# Reading a minibinder's interface with a GrpB family protein

Our target is a GrpB family protein from an unclassified Glutamicibacter: MPSEWFDKPGGEPVELYESDPLWPLIAAEWTNRIQSNILPTLARVEHVGSTSIPGLIAKPVLDLQIAVPDLNDEAAYRTGLESLGLVLRQREPDHRFFRPPAGEPRLVHVHVCEQ

We start from this minibinder of 91 residues: SSEKERKEFEETAAKARKLFDEGTAESQAEALILLIKALRKSKDPELRRAFAKVFGELWDAAAQNPDGGSGKKPSYTDYRRAFEERKKALQ

Computed backbone of the complex, before any changes:
Amino acid sequence: MPSEWFDKPGGEPVELYESDPLWPLIAAEWTNRIQSNILPTLARVEHVGSTSIPGLIAKPVLDLQIAVPDLNDEAAYRTGLESLGLVLRQREPDHRFFRPPAGEPRLVHVHVCEQ
Amino acid sequence: SSEKERKEFEETAAKARKLFDEGTAESQAEALILLIKALRKSKDPELRRAFAKVFGELWDAAAQNPDGGSGKKPSYTDYRRAFEERKKALQ
């Protein structure tokens, strides 16, 4: 899993990678880790966003969507996500957004919504 | 021609941004689908990258709230539902 961006010659910074066949495998590994730590039989995890679209050049940031039974019951998922190194960044009525803390590589975004 | 294809990109990107700015779940989903359709048609690597950049920017804007709590933004779940319905219809 690369943690670097590359630049094109000519001074133009390029932060996009060609669609990487490893992206679905990395998403599956995150899915396994999330389900082991939260609601192993009830949480539905889906790979979404730019890296989930075949052939789409994208920043190598994996977006995962977790569907939980009760979004307002944050204790059911927040501690588990925090144990995986993710921090709650944004709370909305139908959505919670988690990602790694500042100063760490932000290679995964987790979106929690209600089933 | 390369010039013709680049002009078509600029027109498509502008249309996608205009749809996105209409601010409904449906119009934002339509914007993203327009970009996917354009990507499927393009064989030029630089244009594919340009379409992908616009797609990523709009996805992030729809999935996140970078400017903090505008009351006009569609709910995350309405946006996701509208997008997934339209993506399925691409088949």

Let's walk across the site. At one end, the target offers a mostly hydrophobic patch of L16, I53, L56 and I57, covered by the binder's second and third helices. In the middle, target V48 and G49 lie against binder W59. At the other end, a binder loop and helix 4 meet a more polar surface that includes target Q65, E92, D94, H95 and H111.

All structures and outcomes here are computed, by comparing predicted interfaces, and none is measured. Each mutant is built from the best design so far, the incumbent, and judged against it. Every change is in the binder, and target residues are identified as such.

## 1. K73R

We begin in the loop before helix 4, where K73 forms a salt bridge with target E92. Arginine keeps the positive charge but spreads it over a broader tip. Predicted binding is about the same, so lysine stays. R73 has no steady contact with the target, which suggests that the salt bridge contributes little.

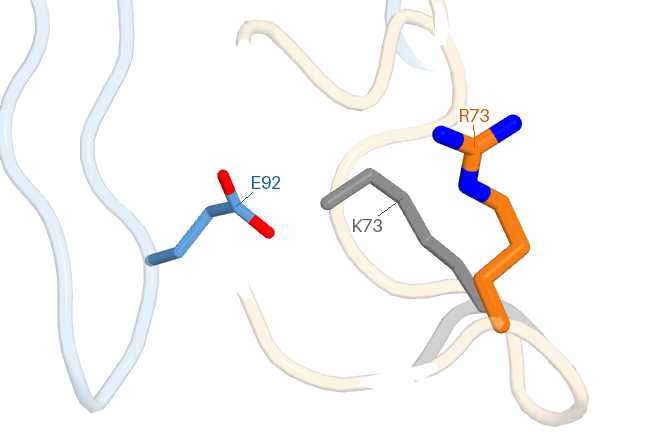
K73R beside target E92, with the old side chain in gray, the new one in orange and the target in blue. Only one of the repeated predictions is pictured each time, with dashes for its possible hydrogen bonds; the description keeps to bonds found in a majority of the models.

## 2. R49F and Y76F

R49, in helix 3, rests against target L16 and I57. Y76, in helix 4, nestles among target H95, H111 and C113 and hydrogen-bonds to target Q65. Both become phenylalanine.

By the model, this mutant is less likely to bind, and it has no reliable placement on the target. Losing the tyrosine hydroxyl could be costly, but so could losing arginine's flexible, polar side chain, and we cannot separate the two.

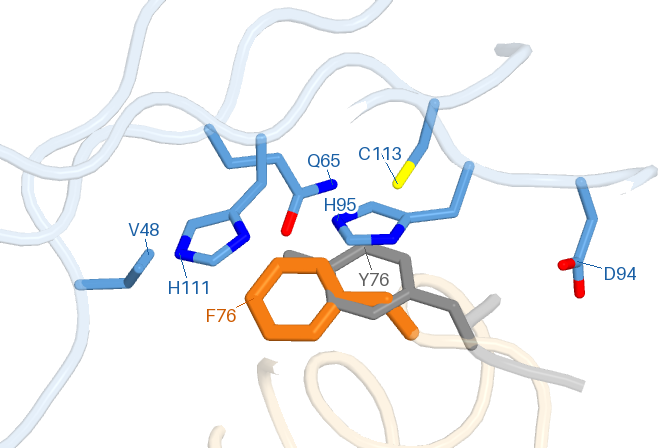
Y76F among target Q65, D94, H95, H111 and C113.

## 3. L39F and A52K

Here two side chains grow: L39 in helix 2, which touches target L56, and A52 in helix 3, which touches target I57. The pair is predicted to impair binding. The bound arrangement becomes uncertain, so crowding against this target loop is only a plausible explanation, and either change could be responsible.

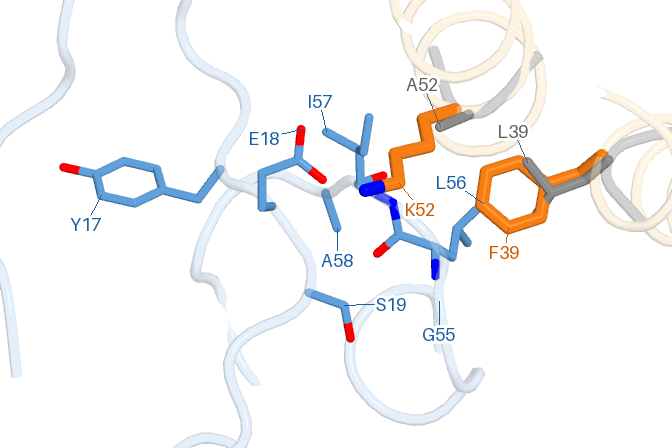
A52K and L39F, laid onto the earlier design's pose, near target G55, L56, I57 and A58.

## 4. R48A

R48, in helix 3, only grazes target G55 and I57. Alanine removes its charge and most of its length. The model finds binding about as likely as before, and the incumbent keeps its arginine. A48 still brushes target I57, so in this design the long side chain seems to add little.

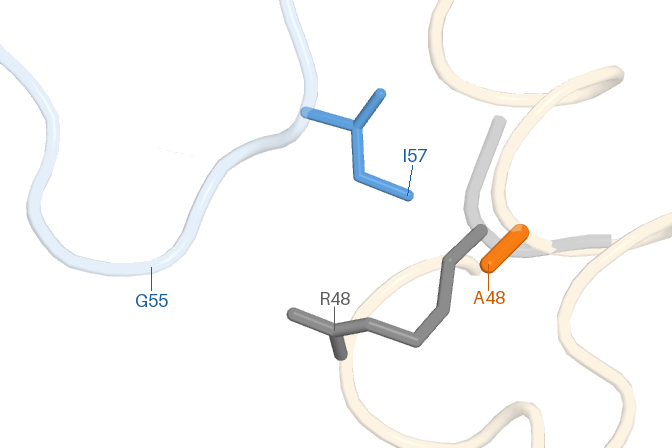
R48A next to target G55 and I57.

## 5. I36K and S75P

I36, in helix 2, lightly touches target I53, while S75, in the loop, hydrogen-bonds to target D94. With lysine and proline in their places, predicted binding suffers, and no dependable complex emerges. Lysine brings a charge toward a hydrophobic residue, and proline removes a hydroxyl while restricting the backbone. Either could account for the loss.

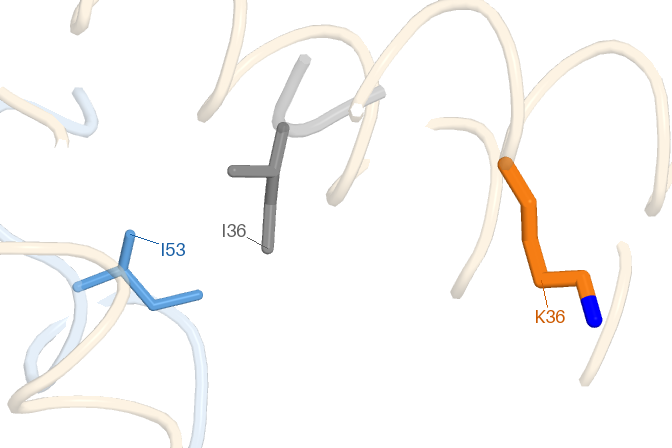
I36K, laid onto the earlier design's pose, beside target I53.

## 6. A52G

Back in helix 3, the methyl group of A52 sits against target I57, and glycine takes it away. This mutant is far more likely to bind, by the model, and becomes the incumbent.

G52 makes only glancing contact with target L56 and I57. Glycine usually costs a helix some stability, so something presumably repays that cost. One reading is that the methyl group is an obstacle, and that without it the helix settles more comfortably against the target loop.

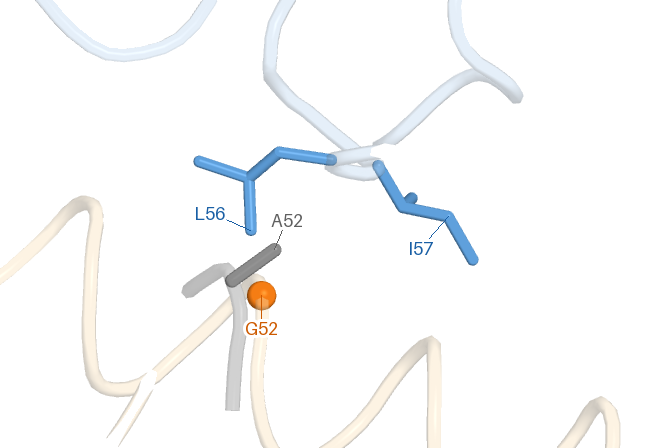
A52G facing target L56 and I57.

## 7. L39V and F83Q

With G52 carried forward, we shorten L39, the helix 2 partner of target L56, to valine. F83 in helix 4, which skims target I53, becomes glutamine. Together they are predicted to impair binding severely, and the binder's position is unresolved. Both reduce hydrophobic surface, and valine is a poorer helix former than leucine, so the trouble might lie in the binder's own fold.

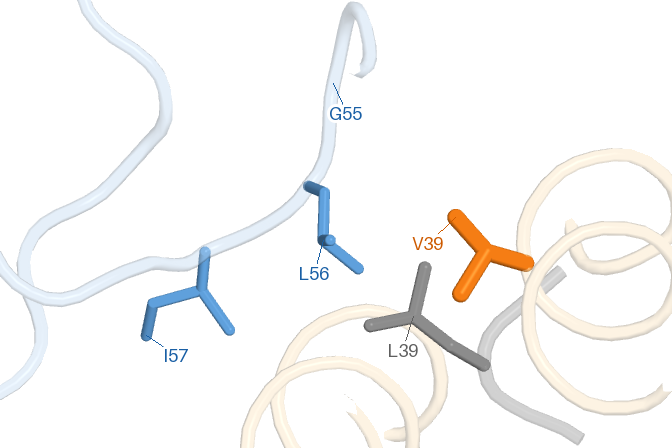
L39V near target G55, L56 and I57.

## 8. F55M

From helix 3, the ring of F55 spans target S50, I53 and L56. Methionine is also hydrophobic, but slimmer and more flexible. Binding becomes less likely in the model.

Of those partners, M55 keeps only target L56, and the binder shifts. Its W59 leaves target V48 for target S50 and I53, while its I36 reaches target L56. The phenyl ring appears to fill a space that keeps its neighbors in register.

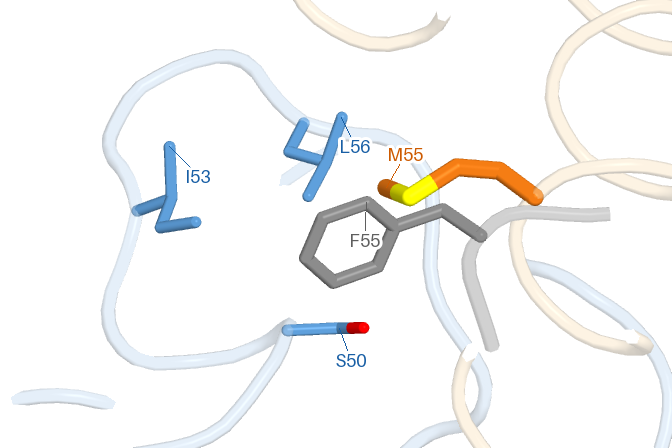
F55M against target S50, I53 and L56.

## 9. R48F

In the current incumbent, R48 in helix 3 hydrogen-bonds to the backbone of target G55. Changing it to phenylalanine brings a large predicted loss of binding, with no trustworthy pose to inspect. A phenyl ring cannot supply that bond. But remember that alanine is tolerated here in the starting design, so the ring's rigid bulk may matter as much as the missing bond.

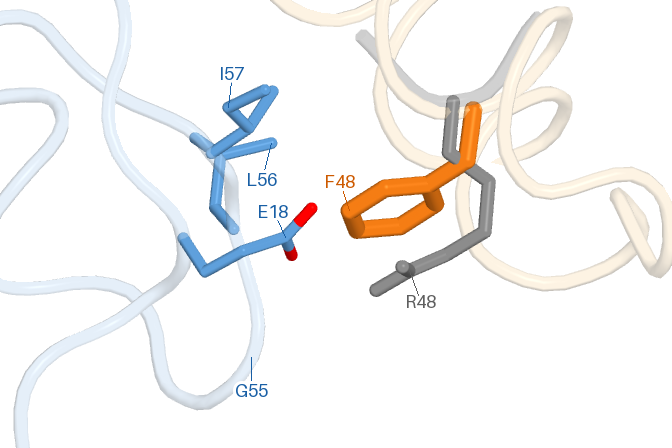
R48F near target E18, G55, L56 and I57.

## 10. G52N

Now G52, in light contact with target L56 and I57, receives asparagine's polar side chain. The model makes this mutant much less likely to bind and cannot place it with confidence. Glycine fares better than alanine and asparagine, and lysine appears in an unfavorable pair. The simplest inference is that there is very little room here.

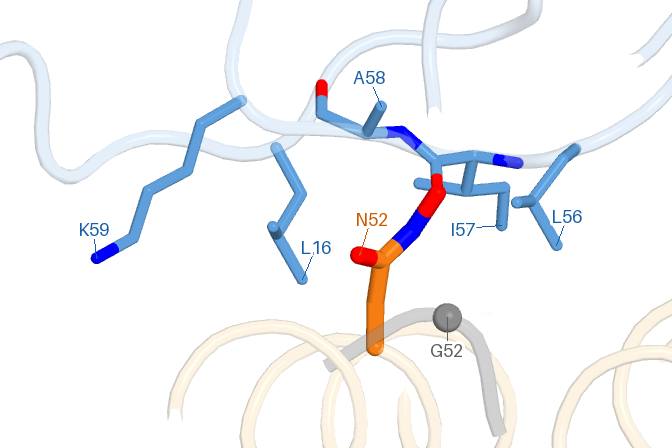
G52N beside target L16, L56, I57, A58 and K59.

## 11. W59L

W59, in helix 3, lies across target V48 and G49 at the center of the site. Leucine keeps the position hydrophobic with a smaller, branched shape. Predicted binding falls sharply, and the complex is no longer well defined. A target glycine leaves backbone exposed, and a broad, flat indole probably covers that surface in a way leucine cannot.

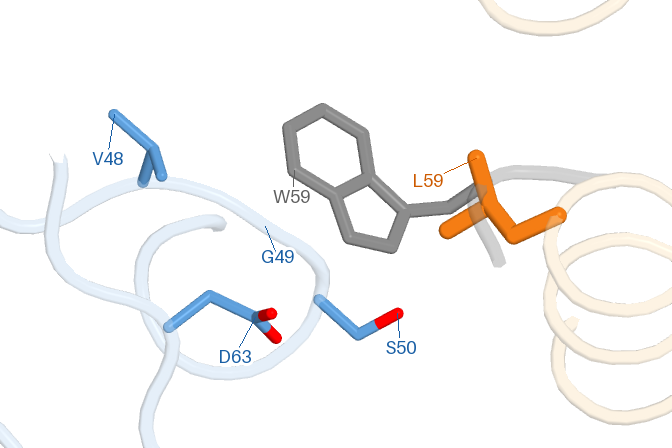
W59L, laid onto the earlier design's pose, with target V48, G49, S50 and D63.

## 12. D60Y and E84S

Two acidic residues change together. D60, in helix 3, is just within reach of target K59, and E84, in helix 4, sits near the like charge of target E46.

The result is far less likely to bind, by the model, which finds no convincing pose. Whatever repulsion serine relieves, it does not rescue the pair. Tyrosine's bulk might be the problem, but we have no contacts to settle the question.

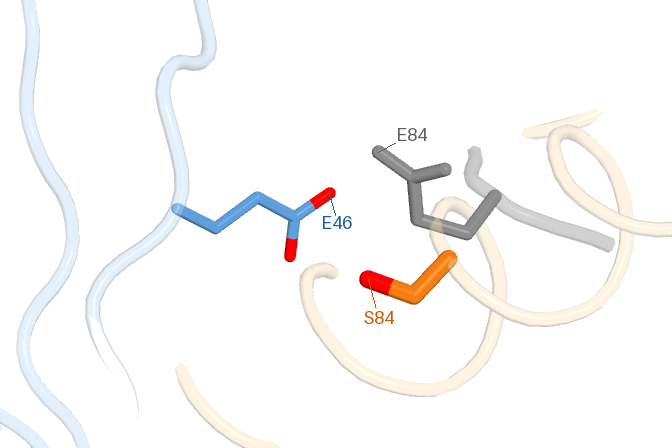
E84S opposite target E46.

## 13. G56T and P66Q

G56, in helix 3, grazes target S50, and P66, in the following loop, has no regular target partner. Threonine and glutamine at these positions are predicted to impair binding. Yet T56 now presses against target K59, and Q66 brushes target W5. Added contact need not mean a better fit: a branched side chain may strain the helix, or losing proline may loosen the loop.

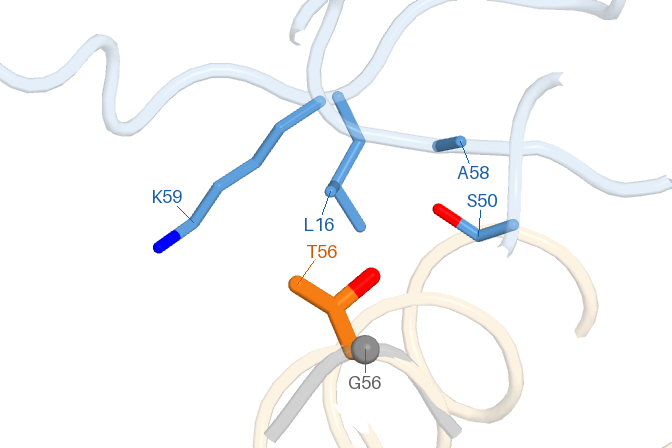
G56T among target L16, S50, A58 and K59.

## 14. A13S and A63S

Two alanines each gain a hydroxyl. A13, in helix 1, has no steady contact with the target, while A63, in helix 3, lightly touches target H95 and H111.

The pair is predicted to improve binding, and both serines join the incumbent. S13 still lacks a target partner, and S63 touches the same histidines just as lightly. The contacts do not explain the gain, and neither change can take the credit alone.

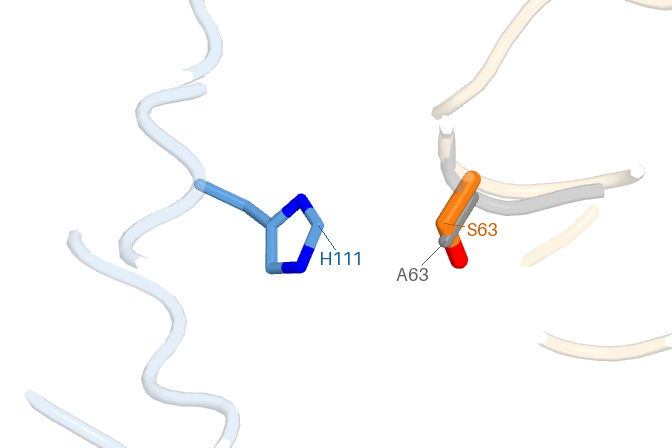
A63S close to target H111.

## 15. L39D

We return to L39 in helix 2, lying against target L56, and put in a short, negatively charged aspartate. The predicted improvement in binding is large, and this mutant takes over as the incumbent.

D39 still rests on target L56 and gains no salt bridge. Elsewhere, binder D60 no longer sits close to the like charge of target E12. That may help, but it hardly explains so large an effect from placing an acid beside a leucine.

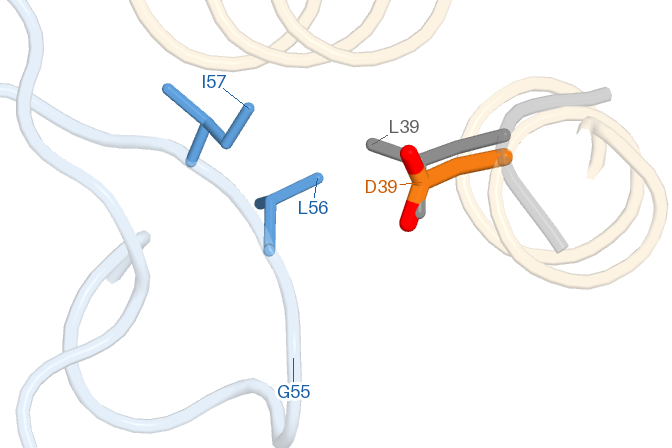
L39D alongside target G55, L56 and I57.

## 16. Q64E and Y76E

Q64, in helix 3, leans on target F97 and has a backbone hydrogen bond with target Q90. Y76, in helix 4, occupies its niche among target Q65, H95, H111 and C113. Both become glutamate.

Binding is now far less likely, by the model, and the pose is uncertain. Plausibly the niche misses its aromatic ring, and new negative charges sit poorly near target E92 and D94. We cannot divide the blame.

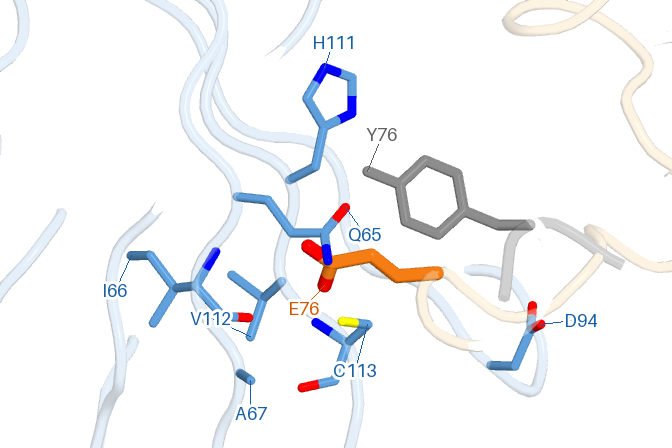
Y76E, laid onto the earlier design's pose, among target Q65, D94, H111 and C113.

## 17. D60N

D60, the helix 3 residue in marginal contact with target K59, becomes asparagine, similar in shape but uncharged. The prediction hardly moves, and the incumbent stands. N60 has no steady target partner. Binder W59 gains a hydrogen bond to target D63, and binder K73 a salt bridge to target E92, without a net benefit. The charge at position 60 looks dispensable.

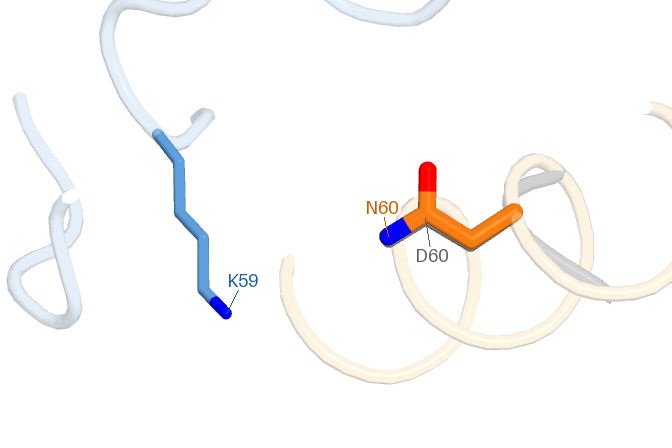
D60N near target K59.

## 18. G68T and E84L

G68, a loop residue with no lasting target contact, becomes threonine. E84, in helix 4 near the like charge of target E46, becomes leucine. This combination is less likely to bind, according to the model.

T68 finds no partner, and L84 only skims target E46. Along helix 4, K87 gains contact with target I53, but T77 loses its packing against target D94. Binder R80 leaves target V48 and trades its hydrogen bond to target Q65 for simple contact. These losses may outweigh any relief from repulsion.

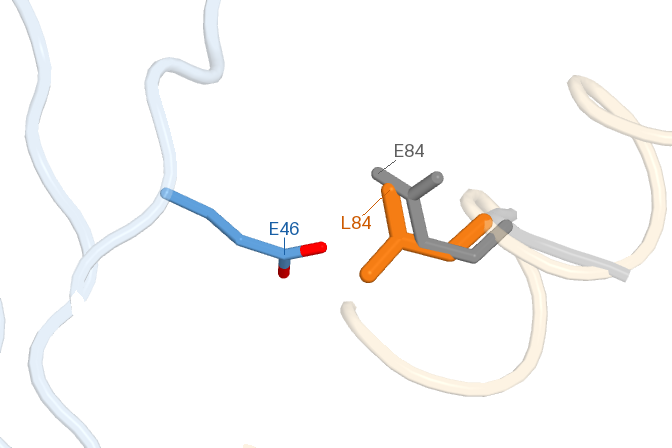
E84L beside target E46.

## 19. G68S

The same loop glycine, still without a target partner, now changes alone to serine. Predicted binding is essentially unchanged, so glycine stays. S68 makes no steady contact either. Elsewhere, binder F83 settles against target I53, and binder D60 approaches the like charge of target E12. The loop seems to accept a small side chain here without profiting from it.

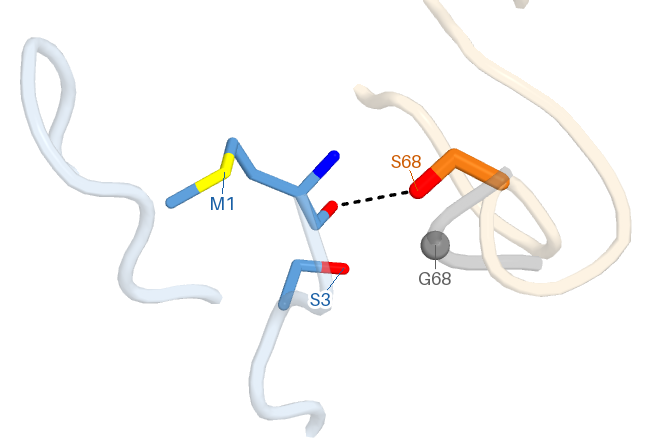
G68S with target M1 and S3.

## The resulting design and its lessons

The best design overall is mutant 15, which carries A13S, L39D, A52G and A63S: SSEKERKEFEETSAKARKLFDEGTAESQAEALILLIKADRKSKDPELRRAFGKVFGELWDAASQNPDGGSGKKPSYTDYRRAFEERKKALQ

By the model, it is far more likely to bind than the starting design, and its interface is predicted with confidence.

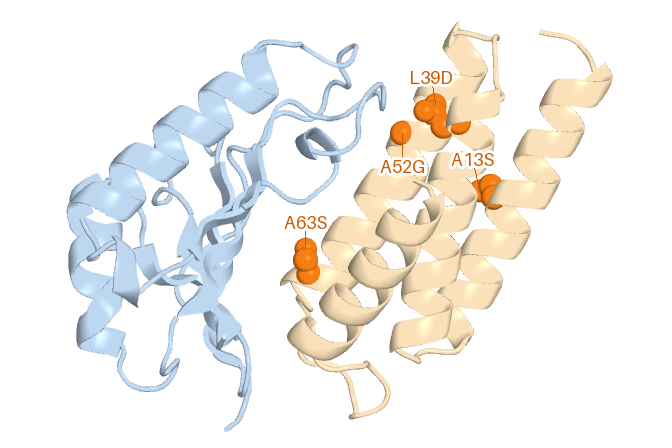
The whole final complex, with the target in pale blue, the binder in pale orange and the side chains that differ from the start as orange spheres.

So what does this target want? Along binder helix 3, the predictions favor large aromatic side chains beside a very small residue: F55 over target S50, I53 and L56, W59 over target V48 and G49, and glycine at 52, facing target L56 and I57. Single changes support each choice. Nearby, binder R48 and R49 hydrogen-bond to the target backbone. At binder position 39, aspartate is strongly favored over leucine, for reasons the contacts leave open.

At the polar end, the favored design keeps Y76 in its niche, with Y76 and R80 bonding to target Q65, and S75 and T77 to target D94. Binder Q64 and N65 engage target Q90. The evidence here comes from modelled contacts and paired changes, so individual roles are less certain. Likewise, the serines at 13 and 63 are favored only as a pair.

Finally, the predictions argue against adding a side chain at binder position 52, putting phenylalanine at 48, or trading the rings at 55 and 59 for smaller hydrophobic groups. Nor do they reward either pair that removes the like charge at 84. They favor preserving the aromatic contacts and the hydrogen bonds of helix 4, while leaving room for the target loop at L56 and I57.